# Designing an antibody Fv against a BON domain-containing protein from Mycoplana dimorpha

Target sequence: MNADMSPDRGVDHLGLVESVRCALAMSPDIELAGIEVEAQGNDIVLRGTCRSALGAATARRIAEEIAGPEHVHTVIIIARDDDR

Starting Fv, numbered sequentially along each chain: VH: EVQLQQSGPELVQPGASVKISCKTSGYDFTKYLMHWVKQSHGKSLEWIGGILPGYDAASYKQSFKDKATLTVDKSSSTAYMELNSLTSEDSAVYYCATELFPYWGQGTLVTVSA VL: DILLTQSPAILSVSPGERVSFSCRASQSVNRWLHWFQQRINGSPRLLIEYATNLASGIPSRFSGSGSGTDFTLTINSVESEDIADYYCQQDNSDTVTFGSGTKLEIK

Predicted starting complex, target first:
């Protein structure tokens, strides 16, 4: 398969995904780098597990800053919810 | 227009509990984290915790984990903070604020008196 | 937790002077640092977001600079309405942290 020509992927979606991935990796919360970032149509989907509500909110905020709030969806599980 | 309206001031005795409300309008309550912040008289702002209403999930600063409980009522777009076992050190103004802090409630004064 | 240290605790300046507020983070927060004004008896008011971006409705005499660990808020010509406490804040981690604050007095 030459140049990884996927019939359903655009260059703008790959650039946004990589930009979001890089931004998550730059967060002081290193677990955000483990969140998967996917293109879905014109939108970005964040998928994975965070250990806190603040972490999940931070990941969404980072993605929204790059892609716009109406273009970000999250499928995040908060594994350490209610950590008292 | 985003609005955060907090419940009124509380005068309480040591050892009691208090529950402060923050009623919201003008934005998607379930999507964004609601923060709670303490400010003792003449002192800096101190983050207590935040809650994501859509997940019904809260994060707390370690020093507040046994002091504060954050909850929401999604049907009324209202956030709550309960403070337990009150002492004079808990006397402060308490704020709710939206994620990224562009919108703040007006503050709720809690006075713990002898 | 990321500790934010603001200095000095009190700034006293004359109207029209340029003033700068310092905030230092105990570890890098990249550009995820924000500045707030709080007037007496008021709620905090967002001034600068992401180190350098002027918030909506804030006068252009306010500006922010810095990245990583060292941040500065500047008022290029202080006005009497600027009498307030000023706080820096970070929110790029597991916790949210505010600085200790700097009180601005005008003489």
């Amino acid at each position: 398969m030459n140049a990884d020509m996927s019939p359903d992927r655009g260059v703008d979606h790959l650039g946004l995904v990589e930009s979001v991935r890089c931004a998550l990796a730059m967060s002081p919360d290193i677990e955000l780098a483990g969140i998967e970032v996917e293109a879905q149509g014109n939108d970005i989907v964040l998928r994975g597990t965070c250990r806190s509500a603040l972490g999940a909110a931070t990941a969404r905020r980072i993605a929204e800053e790059i892609a716009g709030p109406e273009h970000v969806h999250t499928v995040i599980i908060i594994a350490r919810d209610d950590d008292r | 227009e985003v609005q955060l309206q907090q419940s009124g001031p509380e005068l309480v005795q040591p050892g009691a509990s208090v529950k402060i409300s923050c009623k919201t309008s003008g934005y998607d309550f379930t999507k964004y984290l609601m923060h709670w912040v303490k400010q003792s008289h003449g002192k800096s702002l101190e983050w207590i915790g935040g809650i994501l209403p859509g997940y019904d999930a809260a994060s707390y600063k370690q020093s507040f984990k046994d002091k504060a409980t954050l909850t929401v009522d999604k049907s009324s777009s209202t956030a709550y903070m309960e403070l337990n076992s009150l002492t004079s050190e808990d006397s402060a103004v308490y704020y709710c604020a939206t994620e990224l802090f562009p919108y703040w409630g007006q503050g709720t004064l809690v006075t713990v008196s002898a | 937790d990321i500790l934010l240290t603001q200095s000095p605790a009190i700034l006293s300046v004359s109207p029209g002077e340029r003033v700068s507020f310092s905030c230092r983070a105990s570890q890098s927060v990249n550009r995820w640092l924000h500045w707030f004004q709080q007037r007496i008896n008021g709620s905090p008011r967002l001034l600068i977001e992401y180190a350098t971006n002027l918030a909506s409705g804030i006068p252009s005499r306010f500006s922010g600079s810095g990245s990583g660990t060292d941040f500065t808020l500047t008022i290029n010509s202080v006005e009497s309405e600027d009498i307030a406490d000023y706080y820096c804040q970070q929110d790029n981690s597991d916790t949210v942290t505010f600085g200790s604050g700097t009180k601005l007095e005008i003489k």

All structures and changes in binding described here come from prediction, not measurement.

## Heavy CDR-H1

Q: Does the heavy Y32Q design retain, exceed or fall short of the binding of the starting design?

A: It is predicted to fall far short. The ring of heavy Y32 rests against target R60, whereas the glutamine design cannot be placed reliably on the target. An aromatic ring offers arginine a broad, flat surface, which a flexible amide probably cannot replace. The starting design remains the current lead.

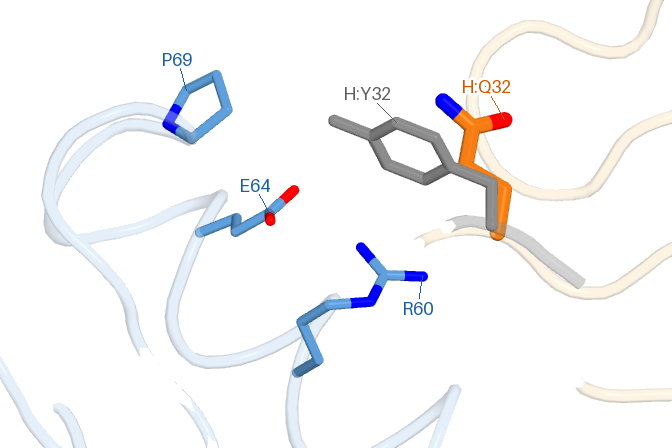
Heavy Y32Q is laid onto the earlier pose near target R60, E64 and P69, with the old side chain gray, the new one orange and target residues blue. Only one of the repeated predictions is pictured each time, with dashes for its possible hydrogen bonds; the text counts only contacts that most of the models share.

Q: What does heavy Y32W mean for binding to the target?

A: Reduced binding is predicted, and the mutation is dropped. Tryptophan keeps an aromatic face to offer target R60, yet this design also lacks a dependable pose. The loss is smaller than with glutamine, suggesting that a ring helps but that tyrosine's size or hydroxyl matters too.

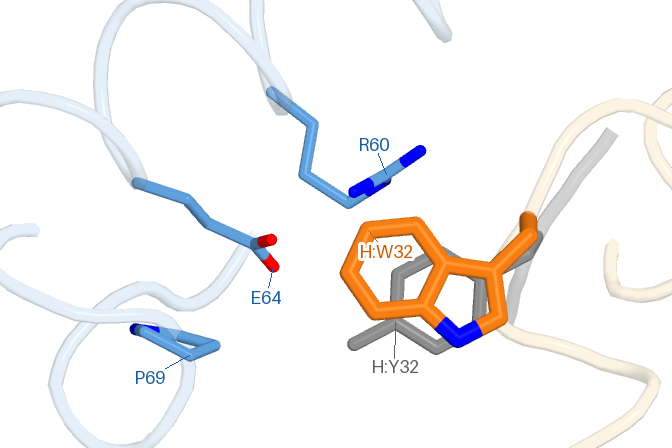
Heavy Y32W is overlaid on the earlier pose beside target R60, E64 and P69.

## Light CDR-L1 and CDR-L3

Q: Does light W32Y raise binding?

A: It doesn't; predicted binding is flat, so tryptophan stays. Light W32 lies against target R61 and I62, while the smaller tyrosine only grazes target P28. Light V96 also loses touch with target L54. The contacts do not explain why these losses cost so little.

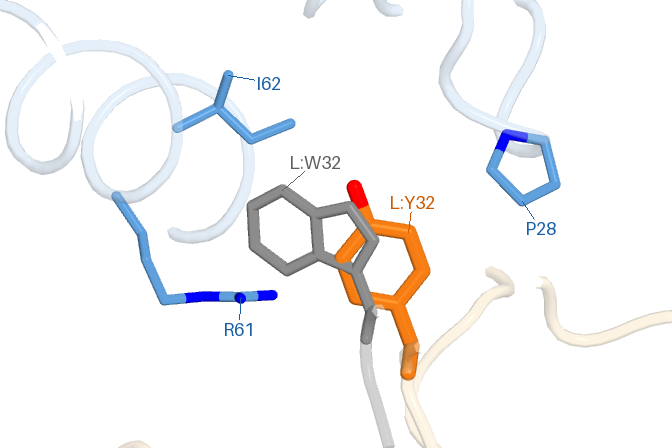
Light W32Y is shown with target P28, R61 and I62.

Q: Should we worry that light D91E might wreck binding?

A: No, the prediction leaves binding about where it was, and the lead is unchanged. Light D91, in CDR-L3, holds target R61 through a salt bridge and a backbone hydrogen bond. The longer glutamate gives these up and leans on target L54. Light S93 gains hydrogen bonds to target D29 and S52, while light N92 leaves target P28, so gains and losses may cancel.

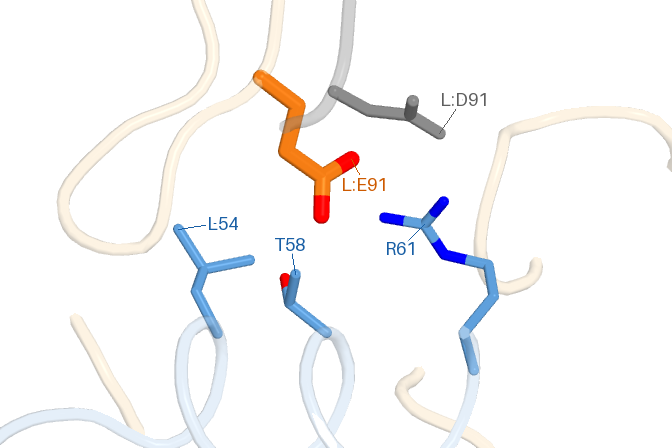
Light D91E appears alongside target L54, T58 and R61.

Q: Does light D94Y do anything to binding at all?

A: Not really; it is predicted to be neutral and is not kept. Light D94, also in CDR-L3, forms a salt bridge with target R51 but sits near the like-charged target D29. Tyrosine removes both the attraction and the repulsion and settles against D29, plausibly an even trade. Heavy E99 also gains contact with target R61.

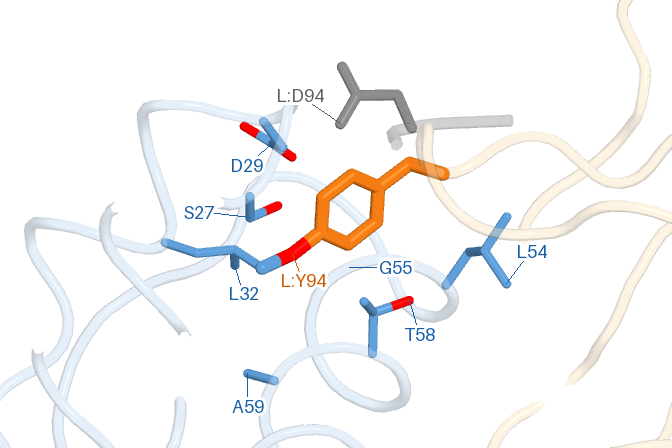
Light D94Y is shown among target residues including S27, D29, L54 and T58.

Q: Does light N30Q retain, exceed or fall short of the current lead's binding?

A: It retains the predicted binding and does not displace the lead. Light N30, in CDR-L1, only brushes target M26, and the longer glutamine reaches that residue's backbone with a hydrogen bond. Such a bond at the rim may gain little because water can serve the same role.

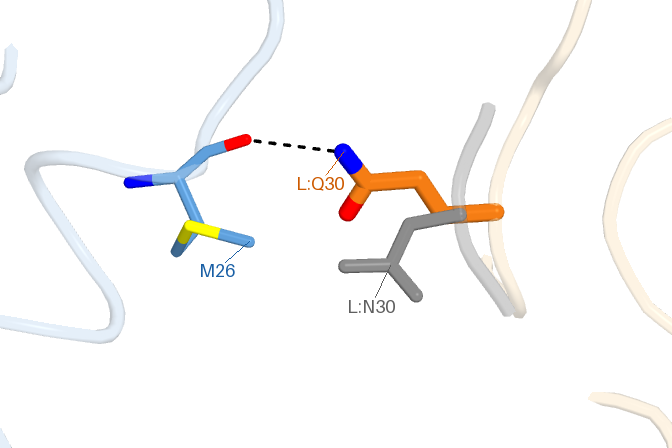
Light N30Q is drawn next to target M26.

## Heavy and light loops around target A53, L54 and R61

Q: What is the consequence of heavy G50I for binding?

A: Greatly reduced binding is predicted, so glycine stays. Heavy G50, in CDR-H2, makes only glancing contact with target A53, and with isoleucine there is no trustworthy pose. Glycine's value may be the room it leaves, which a branched side chain would crowd.

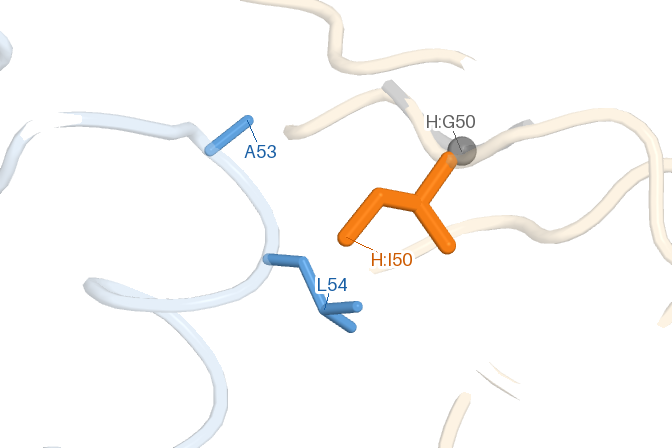
Heavy G50I is laid onto the earlier pose near target A53 and L54.

Q: Does light D94N improve binding?

A: It doesn't; computed binding is level, and the lead stands. Asparagine has roughly aspartate's shape without its charge, and only skims target D29, S52 and L54. As with tyrosine, losing the salt bridge to target R51 may be offset by relief from the repulsion with D29.

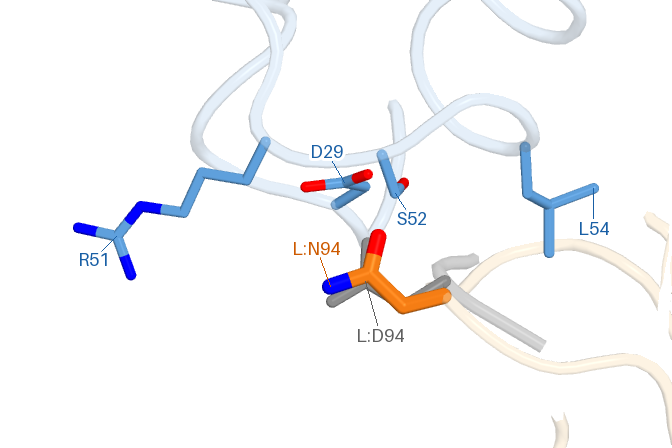
Light D94N is shown with target D29, R51, S52 and L54.

Q: Is there reason to fear that heavy Y32V with heavy L52S will damage binding?

A: Yes, binding is predicted to worsen sharply, and neither mutation is kept. In the lead, heavy Y32 meets target R60, and heavy L52 in CDR-H2 covers target A53 and A57. The new design has no reliable pose. Valine removes the ring and serine removes a hydrophobic cover for the alanines, so either or both could be responsible.

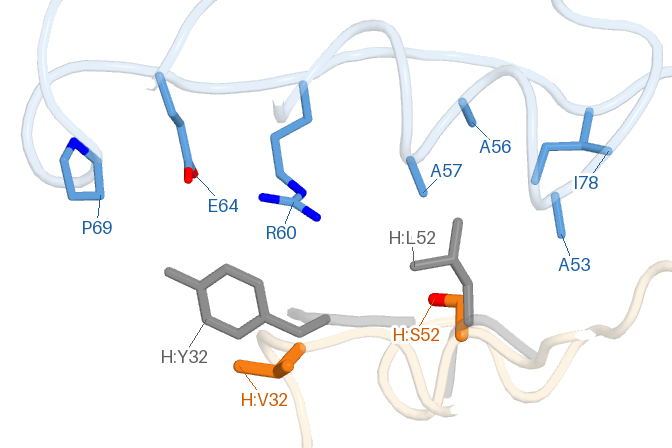
Heavy Y32V and L52S are overlaid on the earlier pose, with target residues including A53, A57, R60 and E64.

Q: Does light D94S make any difference to binding?

A: Not really; the prediction is neutral, and aspartate stays. Serine loses the charge interactions with target R51 and D29 and just brushes target L54. With tyrosine, asparagine and serine all tolerated, this position seems to contribute little overall.

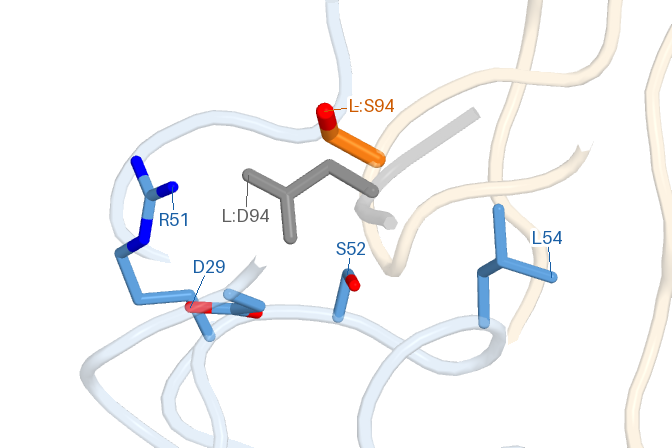
Light D94S appears with target D29, R51, S52 and L54.

Q: Does light D91P match, exceed or fall short of the current lead's binding?

A: It is predicted to fall short and is discarded. Proline cannot make the aspartate's salt bridge to target R61, and no dependable pose emerges. Since glutamate lost that bridge without penalty, proline's constraint on the CDR-L3 backbone, or the missing negative charge, is a likelier cause than the bridge alone.

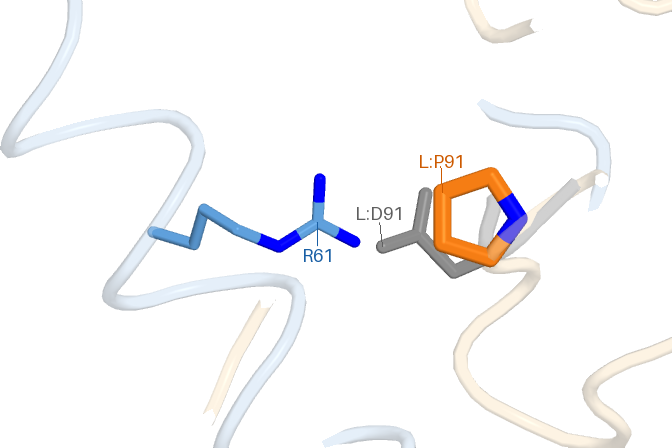
Light D91P is laid onto the earlier pose beside target R61.

Q: What do heavy G50D and light D91E together mean for binding?

A: Reduced binding is predicted, so the lead is unchanged. Heavy G50 lies just by target A53 and light D91 pairs with target R61, but the new design cannot be positioned with confidence. Light D91E alone was neutral, which points to heavy G50D. Like isoleucine, aspartate may crowd this spot, and it could also bury a charge.

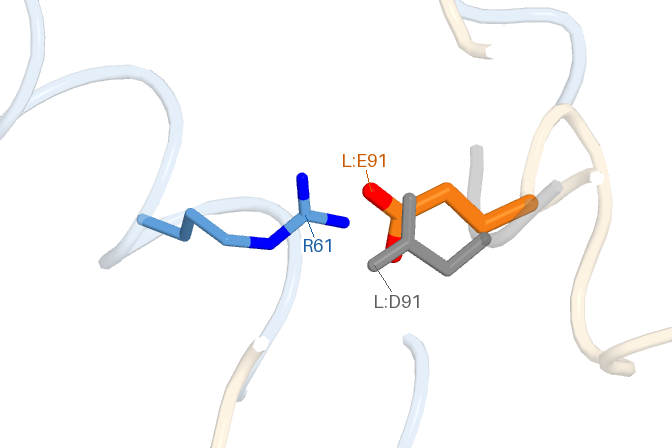
Light D91E is overlaid on the earlier pose near target R61.

## The start of the target helix, S52 to L54

Q: Does heavy S59D raise binding?

A: It does in the prediction, and this design becomes the current lead. Heavy S59, in CDR-H2, hydrogen-bonds to the backbone of target A53 and L54. Aspartate keeps those bonds and also fits against target S52 and A53. A carboxylate probably suits the start of this helix, where backbone NH groups need partners. The backbone of heavy A58 also gains a hydrogen bond to target R80, and light S93 meets target D29.

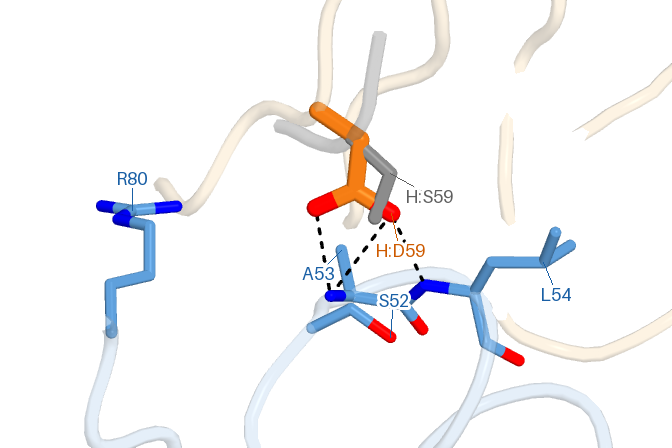
Heavy S59D is shown with target S52, A53, L54 and R80.

Q: Should we be concerned that heavy K31N with heavy D59S might ruin binding?

A: Yes, predicted binding is far weaker, and both mutations are rejected. Heavy K31, in CDR-H1, lies along target R60, bonds to it through its own backbone, forms a salt bridge with target E64 and reaches the backbone of target P69. The short, neutral asparagine only grazes R60.

Serine at heavy 59 keeps its backbone bonds but loses the snug fit of aspartate. The accompanying contacts with target R80 and D29 disappear, and heavy L33 leaves target L54. This reversal undoes the previous gain, and the size of the drop suggests that losing lysine hurts too.

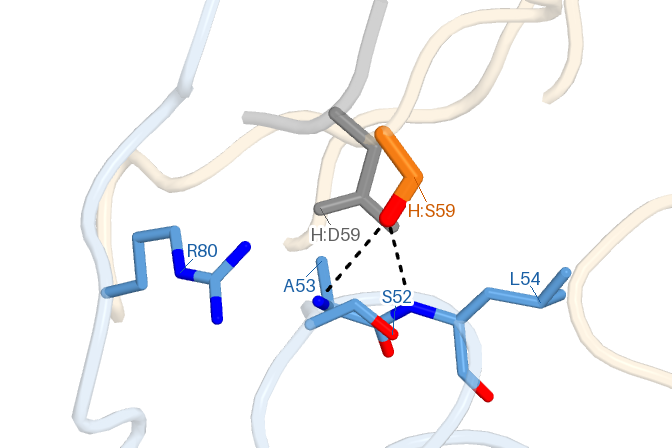
Heavy D59S is drawn beside target S52, A53, L54 and R80.

Q: Does light T95S affect binding at all?

A: Not really; it is modelled as neutral and is not carried forward. At this CDR-L3 position, threonine and serine both make only faint contact with target L54, so the lost methyl group probably does little there.

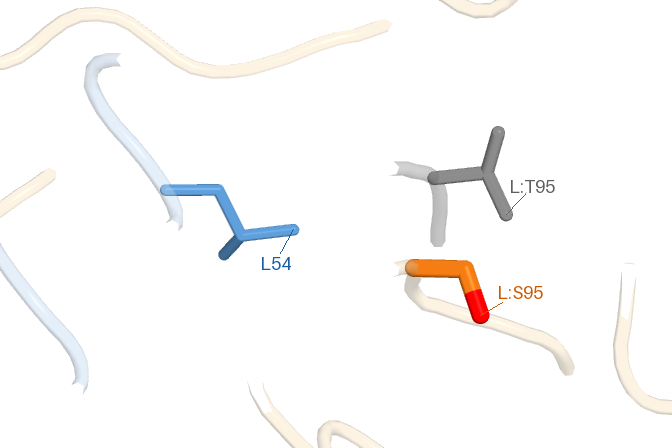
Light T95S is shown near target L54.

## Along the target helix and the neighbouring strands

Q: Does heavy K31R with light D91E retain, exceed or fall short of the current lead's binding?

A: It exceeds it in the prediction, and both mutations enter the current lead. Heavy R31 keeps lysine's contacts with target R60, E64 and P69 and adds a hydrogen bond to the backbone of target V72. Its broad guanidinium group may offer enough to outweigh the nearby positive charge of R60.

Light E91 this time preserves the salt bridge to target R61 while also touching target L54. Light D94 regains its bridge to target R51, and heavy Y55 loses contact with target I76. Light D91E was neutral earlier, which hints at arginine as the source of the gain, but neither is tested alone in this lead.

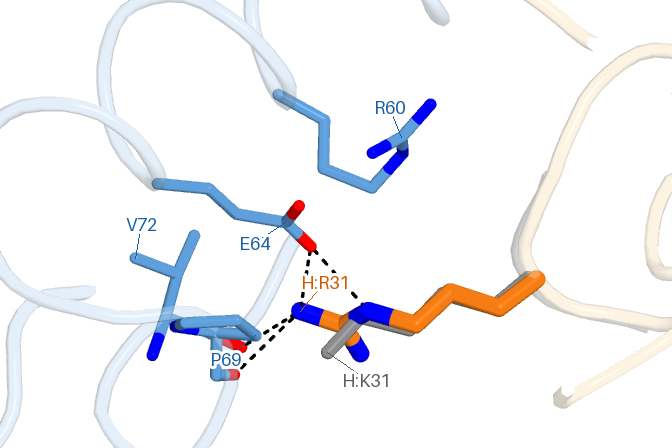
Heavy K31R appears with target R60, E64, P69 and V72.

Q: What is the consequence of heavy L33F for binding?

A: Enhanced binding is predicted, making this design the current lead. At this CDR-H1 position, leucine and phenylalanine both sit against target A53, L54 and A57. The partners are unchanged, so the larger ring probably covers this hydrophobic patch more fully. Light Y50 also gains contact with target E65.

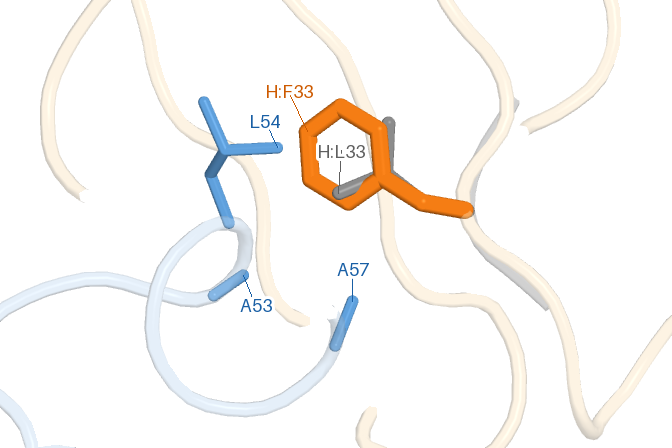
Heavy L33F is shown against target A53, L54 and A57.

Q: Does heavy Y55R with light D94S increase binding?

A: It doesn't; predicted binding is flat, and neither mutation is kept. Heavy Y55, in CDR-H2, hydrogen-bonds to target T74 and rests on target I78. Arginine keeps the I78 contact and bonds to the backbone of target I76 instead, apparently a fair exchange. Light 94 only skims target S52 and L54 with either side chain, and heavy L52 loses contact with target A57.

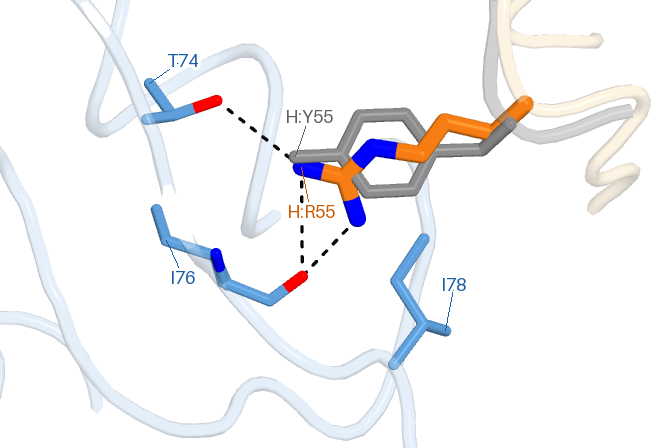
Heavy Y55R is drawn with target T74, I76 and I78.

## The whole interface

The best design carries heavy K31R, L33F and S59D with light D91E. It has a confidently modelled interface and is predicted to bind far better than the starting design.

Final sequence: VH: EVQLQQSGPELVQPGASVKISCKTSGYDFTRYFMHWVKQSHGKSLEWIGGILPGYDAADYKQSFKDKATLTVDKSSSTAYMELNSLTSEDSAVYYCATELFPYWGQGTLVTVSA VL: DILLTQSPAILSVSPGERVSFSCRASQSVNRWLHWFQQRINGSPRLLIEYATNLASGIPSRFSGSGSGTDFTLTINSVESEDIADYYCQQENSDTVTFGSGTKLEIK

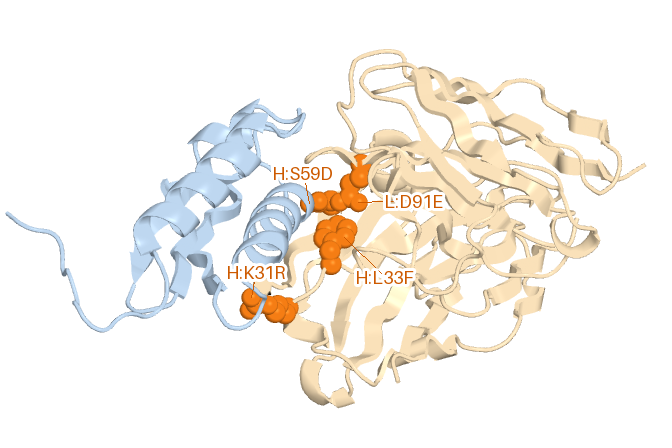
The final complex shows the target in pale blue, the binder in pale orange and the side chains that differ from the start as orange spheres.

The predictions favor a binder built around the target helix from A53 to E65. At its start, they favor aspartate at heavy 59, which accepts backbone hydrogen bonds and, in the final model, forms a salt bridge with target R80. The hydrophobic patch of target A53, L54 and A57 suits phenylalanine at heavy 33, with heavy L52 alongside and glycine leaving room at heavy 50.

Farther along, target R60 and E64 suit tyrosine at heavy 32 and a long, positive side chain at heavy 31, which is arginine in the best design. Acidic partners meet the target's arginines: heavy E99 pairs with R60 and R61, and light E91 with R61.

The predictions argue against replacing heavy Y32, adding a side chain at heavy 50 or placing proline at light 91. Shortening heavy 31 or making heavy 52 small and polar also looks risky, though each was tried only alongside another mutation. Light 30, 32, 94 and 95, and apparently heavy 55, tolerate the substitutions tried but show no predicted gain from them.